# Changes to a nanobody against a Methylophilus DUF1905 protein

The target is a DUF1905 domain-containing protein from Methylophilus.

Target sequence: MDGLSYSFNDVIKLWVGSKSTWHYVSLPLAMSDEIHTLSQYHQTKRRGWGAVKVDVAVQGQQWQTSIFPAFEDGRYALFLKADIRKQLGIAAGSEIAVTLTLLW

Starting nanobody, numbered sequentially along the chain: EVQLVESGGGVVQPGRSLRLSCAASGFTFRDKAMHWVRQAPGKGLEWIGNIFTNGNTNYNPSLKSLVTISRDDSTNTLYLQMNSLRAEDTAIYYCAKLNMIDIIVYGDFSGDYWGKGTLVTVSS

The predicted pose of the binder on its target:
Amino acid sequence: MDGLSYSFNDVIKLWVGSKSTWHYVSLPLAMSDEIHTLSQYHQTKRRGWGAVKVDVAVQGQQWQTSIFPAFEDGRYALFLKADIRKQLGIAAGSEIAVTLTLLW
Amino acid sequence: EVQLVESGGGVVQPGRSLRLSCAASGFTFRDKAMHWVRQAPGKGLEWIGNIFTNGNTNYNPSLKSLVTISRDDSTNTLYLQMNSLRAEDTAIYYCAKLNMIDIIVYGDFSGDYWGKGTLVTVSS
């Protein structure tokens, strides 16, 4: 499957975990359902826990990471590590425009 | 109090099928994604798959052709159907309510709820 691209906006939120707090954005539900469906055709080469590798573009910066179906309804989360947030000048409450390219 | 009780384990011949059940109580079952995990003798935990609140499933790629997870929200019951069982499928099978972010990020199961497990032995 060629690298399909998806674009969305979200406000960066905090996930309060058992040991620390993470910054994330969530993919819309319909987009998540489509990605989930497509991932079923490529599952033999995928990481466990339903992870999907992506190339992320935000504010002219690109990096590779995985998205995870972290929510109860199957929506994917994109976690934003501290070094990326510092590089981009973003924080919880920032609205960002995200482009994801699937890397099967 | 959260309770997860697995049943349906036992001794089964290779090539046969087996359906495991997990009775859930103490939380709003229909609002939670649910997981199956197994542990073979002398091995670490192996995630089998999960089912989300909308019924979508993800499976461990190595097991995808052998297992089906389903749920019945009216009876608060999670199911694992296993087909074409092999000796290597001998394990304790757990149902679990997992915090996926803690597991993915930290490898941390402390916020999770697990059943006590049901033993499946595949033996000729």

All structures and outcomes here are computed, so each verdict reflects a modelled interface and not a laboratory measurement.

Design 1. With M100L/I103A, predicted binding is unchanged. Both positions lie in the binder's CDR3 and rest against target W49, and the leucine and alanine continue to do so. The broad tryptophan ring seems to accept nonpolar partners of different shapes, at least in this combination. The starting design remains the running best.

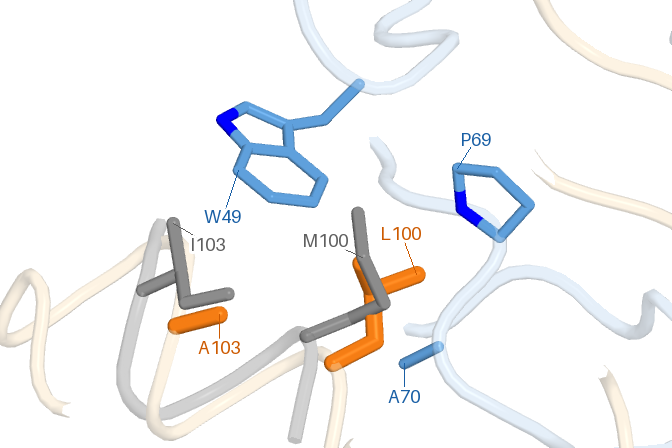
M100L/I103A beside target W49, P69 and A70, with old side chains in gray, new ones in orange and target residues in blue. Each close-up shows one of several predicted models, with close polar atoms joined by dashes; the text follows the consensus of the predictions, so the two can differ.

Design 2. L98H/Y106F, in CDR3, gives a predicted loss and is dropped. Binder Y106 lies against target K19 and W22 and hydrogen-bonds to S20 and W22, whereas binder L98 has no lasting contact with the target. The variant cannot be placed reliably, so its contacts are unknown. Removing the tyrosine hydroxyl may matter, but so may putting a polar ring at the base of the loop.

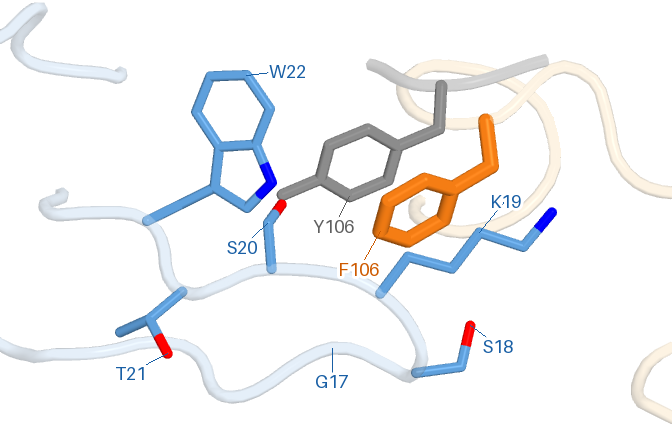
Y106F with the target stretch from G17 to W22.

Design 3. The predicted effect of N56H/N58K, in CDR2, is negative, and neither change is kept. Binder N56 touches target H36, while binder N58 forms hydrogen bonds with target H36 and Q40. No dependable binding geometry emerges after the changes. A ring and a long, positively charged chain may fit poorly where compact amides sat, although their effects cannot be separated.

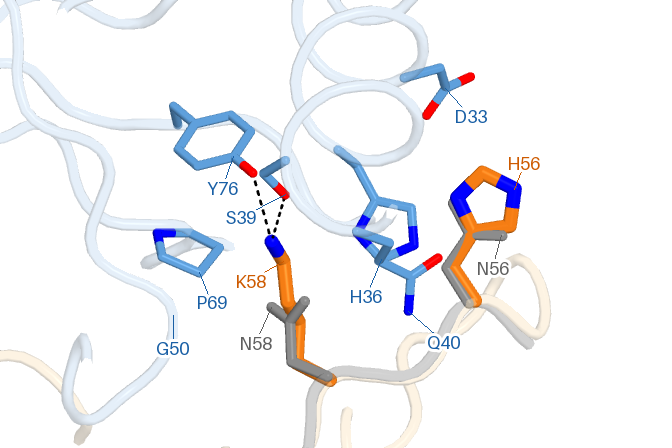
N56H/N58K near target D33, H36 and Q40.

Design 4. N58D/D102N leaves predicted binding about where it was. In CDR2, D58 keeps the hydrogen bond to target H36, gives up the one to Q40 and meets G50. In CDR3, N102 loses the aspartate's hydrogen bonds to target S18 and finds no steady replacement. Either these bonds contribute little in this setting or the changes offset each other. The starting design is retained.

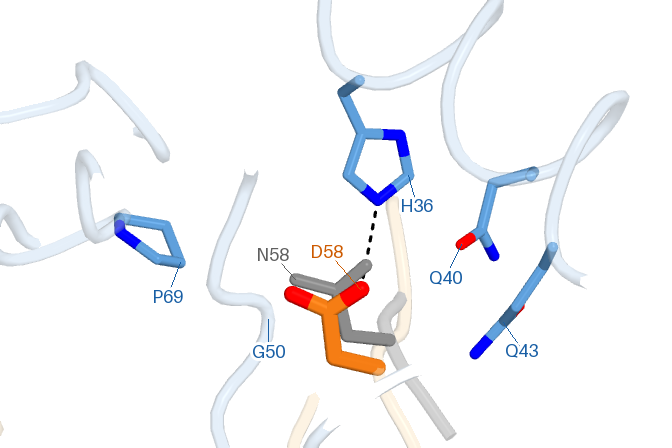
N58D with target H36, Q40 and G50.

Design 5. V105L is predicted to boost binding. Valine at this CDR3 position touches target W22, while leucine, longer by one carbon, reaches both W22 and F79. Elsewhere, binder N56 gains a hydrogen bond to target D33, and binder Y106 stops packing against target W22. The gain belongs to this single change and plausibly comes from fuller coverage of an aromatic patch. This design becomes the running best.

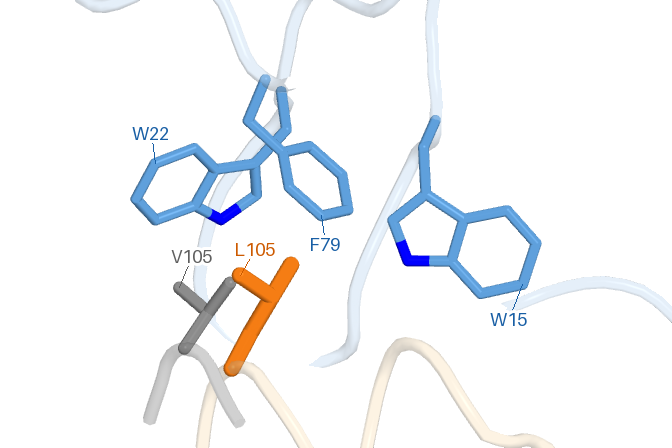
V105L among target W15, W22 and F79.

Design 6. N56D/Y59M, in CDR2, brings a large predicted loss and is discarded. In the running best, binder N56 hydrogen-bonds to target D33 and leans on H36, while binder Y59 has no persistent target partner. An aspartate at 56 would replace a hydrogen-bond donor with a negative charge next to D33. Repulsion is a reasonable inference, but the variant has no trustworthy modelled arrangement, and Y59M may also contribute.

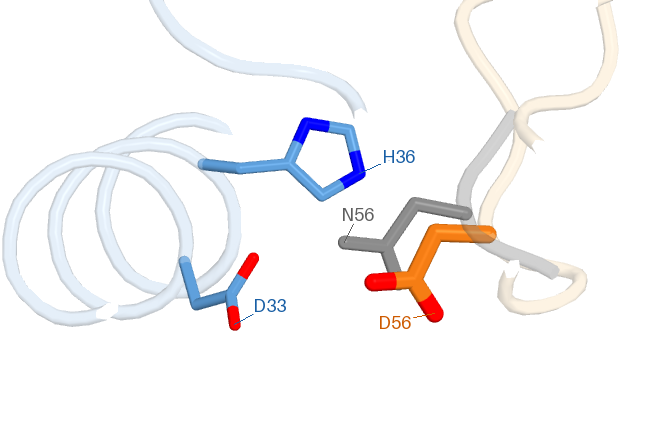
N56D beside target D33 and H36.

Design 7. The CDR3 variant I101M/D102E is expected to be a stronger binder. M101 keeps the isoleucine's contacts with target W15, A70 and F79 and adds F71. Binder D102 by now only grazes target W15, G17 and S18, whereas E102 settles against W15 and S18 and hydrogen-bonds to the serine's backbone and side chain. Binder I104 also gains target A70, and binder Y106 again packs against target W22. Extra reach may help at either position, and both changes enter the running best.

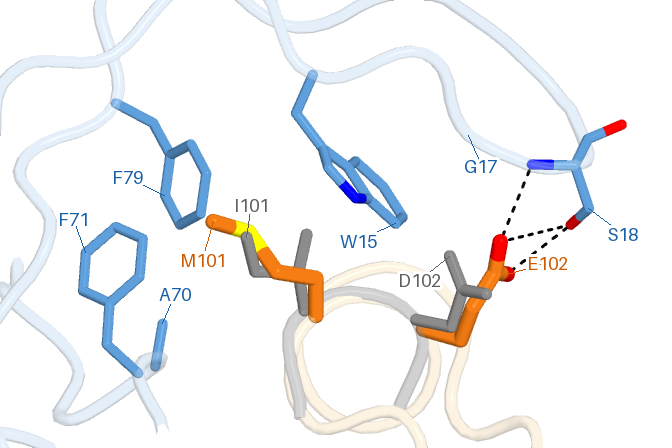
I101M/D102E with target W15, S18, A70, F71 and F79.

Design 8. For N54T/L105D, the predicted effect is strongly negative, and the running best stands. Beforehand, N54 in CDR2 hydrogen-bonds to target D33, and L105 in CDR3 nestles among target W15, W22 and F79. Burying a carboxylate among those rings would strip it of water with little compensation. That is a likely cause, but the variant's placement is uncertain and the part played by N54T is unresolved.

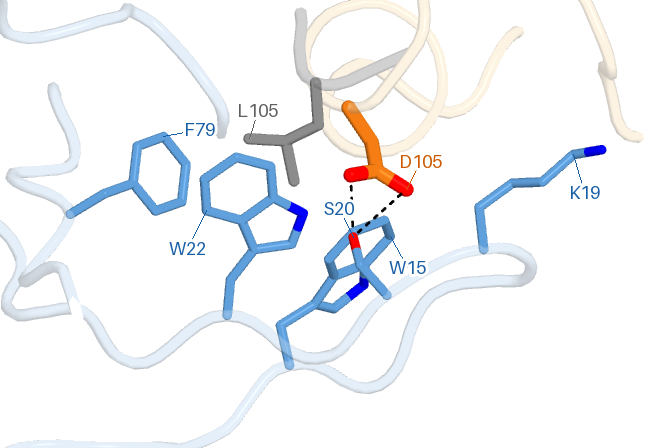
L105D with target W15, W22 and F79.

Design 9. Predicted binding is reduced by E102D/Y106R, and this CDR3 pair is set aside. The shorter D102 still touches target W15 but no longer bonds to S18. Binder R106 stays against target K19 and hydrogen-bonds to S18, yet lacks the tyrosine's contacts with W15, S20 and W22. Both changes rearrange the hold on the same target loop, so either could account for the loss.

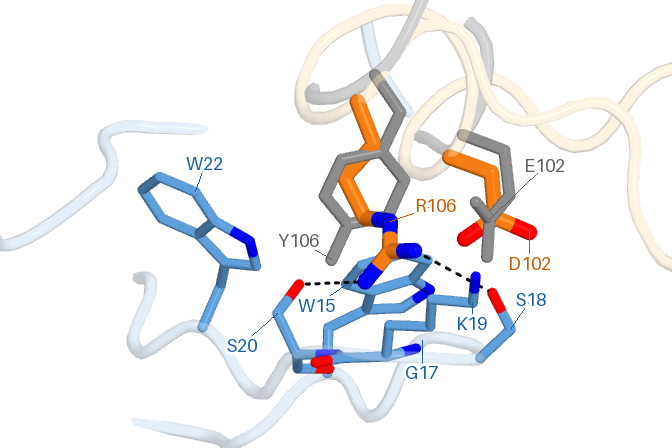
E102D/Y106R near target W15, S18, K19, S20 and W22.

Design 10. E102G is predicted to diminish binding greatly. Without a side chain, this CDR3 position loses its hydrogen bonds to target S18 and only brushes W15. The effects spread: binder F52 parts from target E72, and binder M100 and I104 part from target W49. Glycine may make the whole loop more flexible, which would explain why it fares worse than the earlier asparagine, which also lacked the S18 bonds. E102 stays.

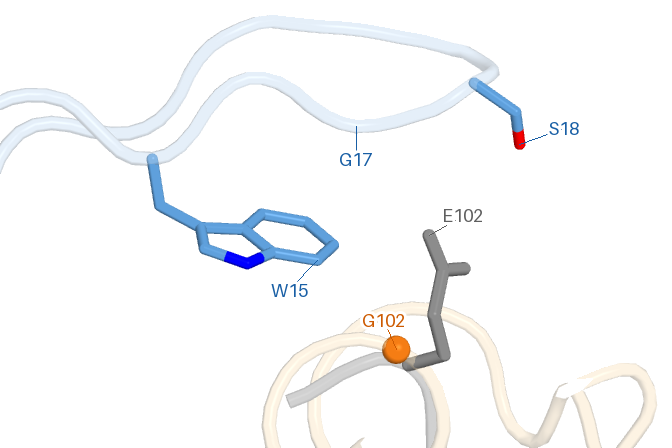
E102G beside target W15, G17 and S18.

Design 11. F52R/N99Y is expected to make a weaker binder and is not adopted. In CDR2, R52 keeps the phenylalanine's contacts with target P69, E72 and G74 but loses D73. In CDR3, N99 skims target W15, while Y99 has no stable contact. The bond from binder N56 to target D33 also disappears, as does the contact of binder M100 with target W49. A flat ring may suit position 52 better than a flexible cation, despite the nearby acids, though the added bulk at 99 could also be responsible.

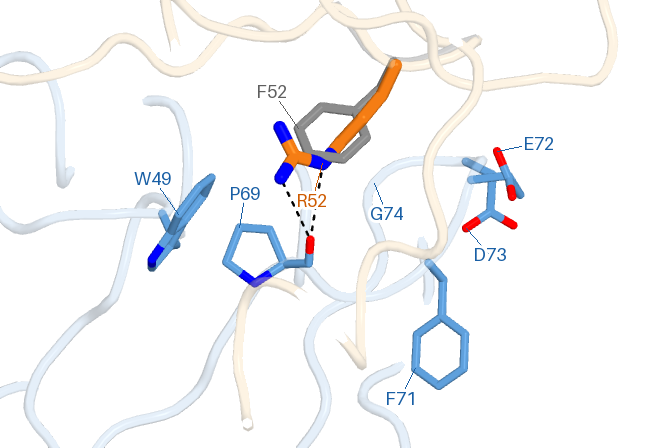
F52R with target P69, E72, D73 and G74.

Design 12. M100S results in a predicted loss. The CDR3 methionine spans target W49 and A70, but serine reaches only A70, and binder I104 loses W49 as well. Since leucine kept the W49 contact in design 1 with no net cost, position 100 appears to favor a sizeable nonpolar side chain over a small polar one. Methionine is retained.

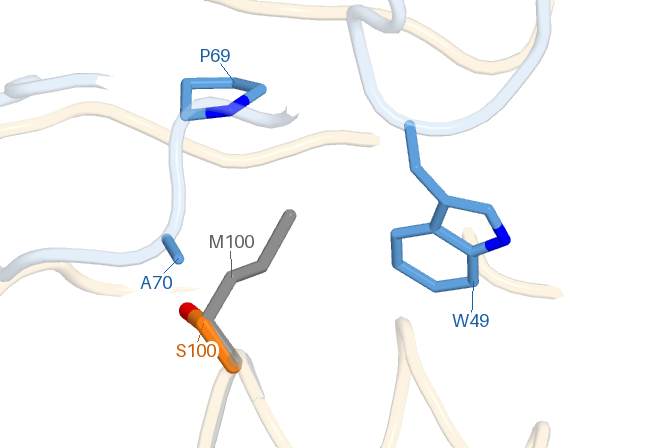
M100S near target W49, P69 and A70.

Design 13. The predicted effect of N56Y/M101F is neutral. In CDR2, Y56 lies against target D33 and H36 and hydrogen-bonds to T37 and the D33 backbone, replacing the asparagine's bond to the D33 side chain. In CDR3, F101 keeps all the methionine's partners and adds target Y24, while binder E102 stops packing against target S18. Larger rings touch more of the target without a net benefit, and the running best is unaltered.

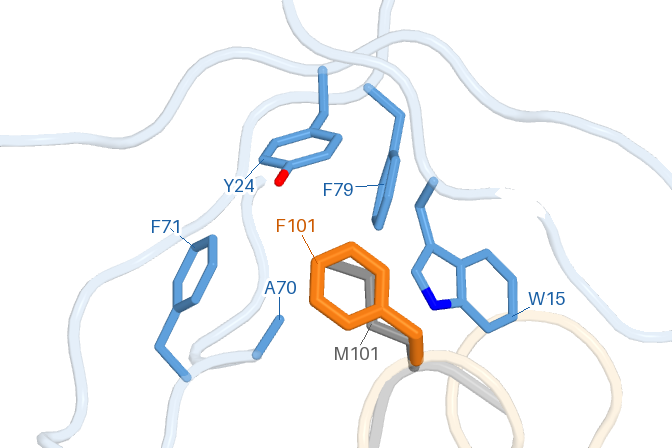
M101F among target W15, Y24, A70, F71 and F79.

Design 14. With K97F, predicted binding is reduced, so the lysine stays. Neither residue makes a steady target contact from this position at the start of CDR3, and the contacts therefore do not explain the result. The lysine may support the loop's shape or offer a favorable charge near target E72.

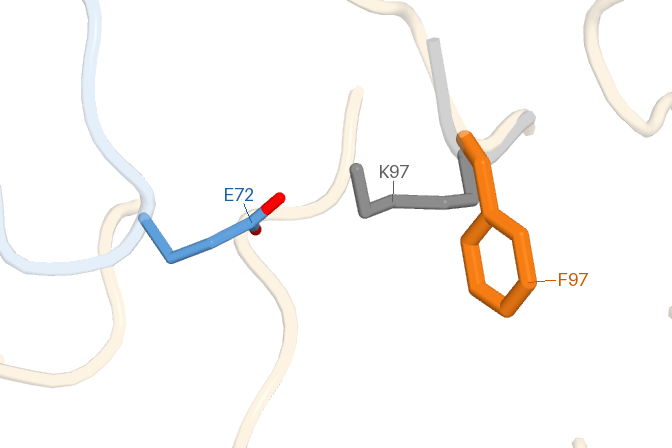
K97F with target E72.

Design 15. T53V/I103P is expected to give a much weaker binder and is rejected. In CDR2, V53 keeps the backbone-to-backbone hydrogen bond with target E72 and touches E72 and D73, but it has no hydroxyl to repeat the threonine's additional bond to the E72 backbone. In CDR3, P103 still meets target W49, while neighboring E102 loses its packing against target S18. The missing hydroxyl and proline's restriction of the backbone are both plausible causes.

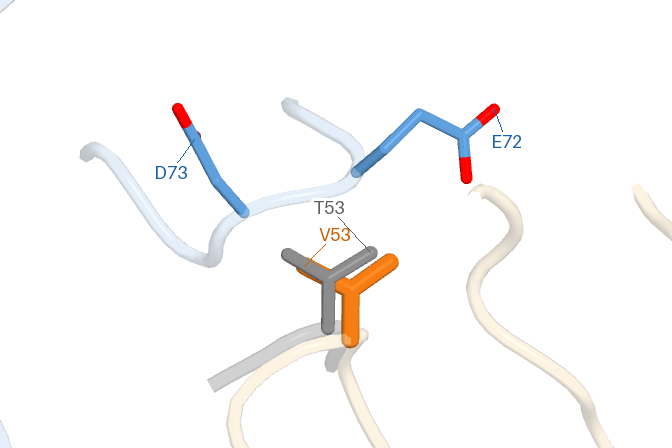
T53V beside target E72 and D73.

Design 16. T57N/M101L has a negative predicted effect and is not carried forward. Position 57 in CDR2 bonds to target H36 through its backbone, and asparagine preserves this. In CDR3, L101 holds target W15, A70 and F79 but misses F71, as the original isoleucine did, and binder M100 loses target A70. The pattern suggests that reaching F71 matters, although a cost from T57N cannot be excluded.

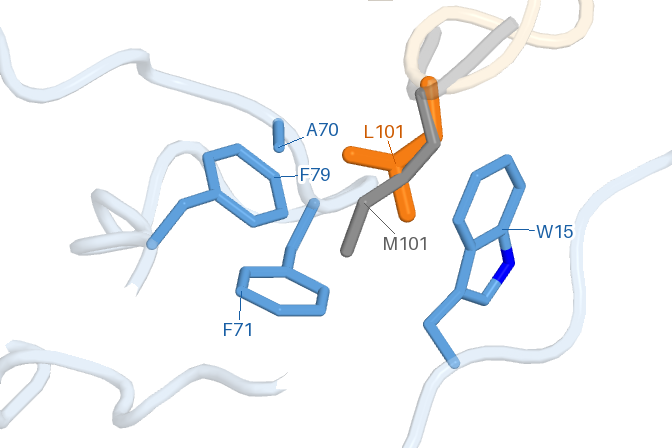
M101L with target W15, A70, F71 and F79.

Design 17. T53H produces a large predicted loss. The CDR2 histidine touches target D73 but gives up all the threonine's contacts with E72, including the bond between backbones. Binder F52 loses target E72 and D73, and binder N54 loses target D33, while the backbone of binder T57 gains a bond to target Q40. The ring seems too bulky for this close approach and probably displaces CDR2. Threonine is kept.

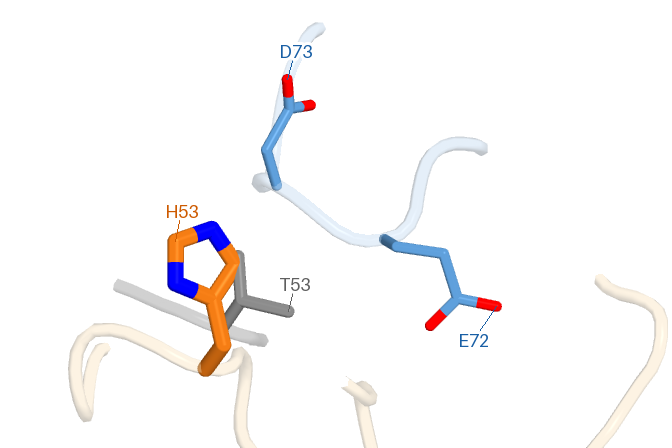
T53H beside target E72 and D73.

Design 18. With Y106N/F109L, in CDR3, predicted binding is improved. N106 keeps a hydrogen bond to target S20 but sheds the tyrosine's contacts with W15, K19, W22 and the S20 backbone. L109 rests on target W49 as the phenylalanine did, and binder N54 loses its bond to target D33. This thinner set of contacts does not explain the gain. Smaller side chains may let the loop settle more easily, but neither change can be credited alone. Both join the running best.

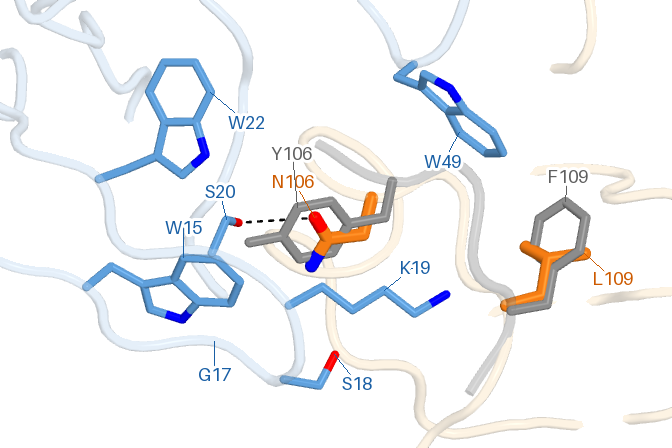
Y106N/F109L with target W15, K19, S20, W22 and W49.

Design 19. N56Y, now on its own, leaves predicted binding essentially unchanged. The CDR2 tyrosine stays against target H36, exchanges the hydrogen bond to D33 for packing, and bonds to T37. Binder N54 regains its bond to target D33, which may compensate. As in design 13, position 56 has room for a ring but shows no benefit from it, and asparagine remains.

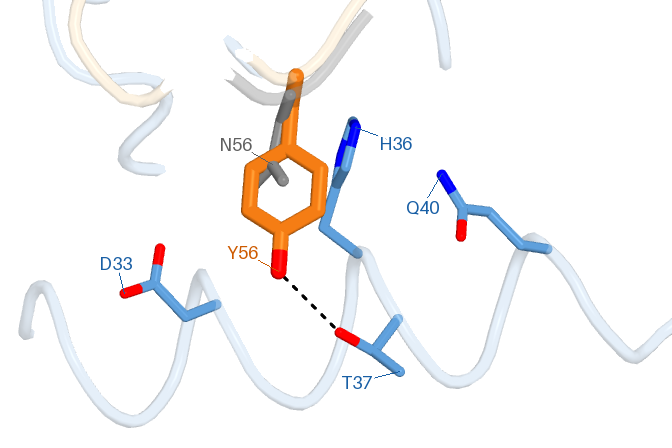
N56Y near target D33, H36, T37 and Q40.

The best overall is design 18, which carries I101M/D102E/V105L/Y106N/F109L. It is expected to be a much stronger binder than the starting nanobody, and its interface is modelled with confidence.

Final sequence: EVQLVESGGGVVQPGRSLRLSCAASGFTFRDKAMHWVRQAPGKGLEWIGNIFTNGNTNYNPSLKSLVTISRDDSTNTLYLQMNSLRAEDTAIYYCAKLNMMEIILNGDLSGDYWGKGTLVTVSS

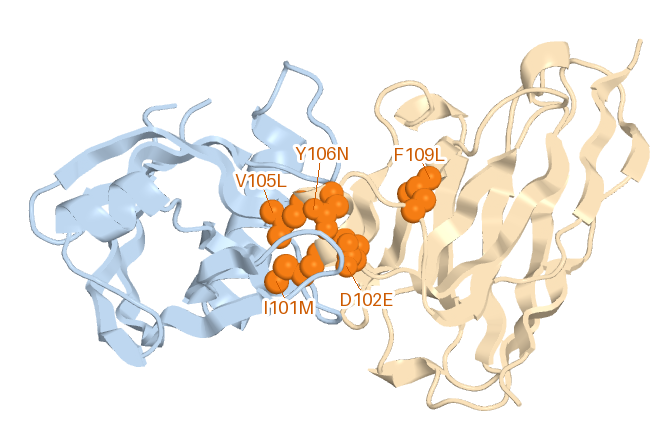
The final complex, with the target in pale blue, the binder in pale orange and side chains that differ from the start as orange spheres.

The predictions favor a CDR3 that covers the target's aromatic residues with nonpolar side chains of sufficient reach. Leucine at binder position 105 meets target W15, W22 and F79, and methionine at 101 meets W15, Y24, A70, F71 and F79, with phenylalanine apparently tolerated in its place. Glutamate at 102 links the loop to target S18. Binder W47, I103, I104 and L109 gather around target W49, and a sizeable nonpolar residue is preferred at nearby position 100. Asparagine at 106, bonded to target S20, is favored in combination with leucine at 109.

In CDR2, the predictions favor keeping phenylalanine at 52 and a compact threonine at 53, which pairs with the backbone of target E72. Position 56, beside target D33 and H36, accepts either asparagine or tyrosine, both neutral hydrogen-bond donors. Binder K97 in CDR3 is also worth keeping, and in the final model it forms a salt bridge with target E72.

The clearest things to avoid are histidine at 53 and glycine at 102, followed by phenylalanine at 97 and serine at 100. Aspartate at 56 or 105, valine at 53 and proline at 103 also accompany large predicted losses, though each was tried only alongside another change.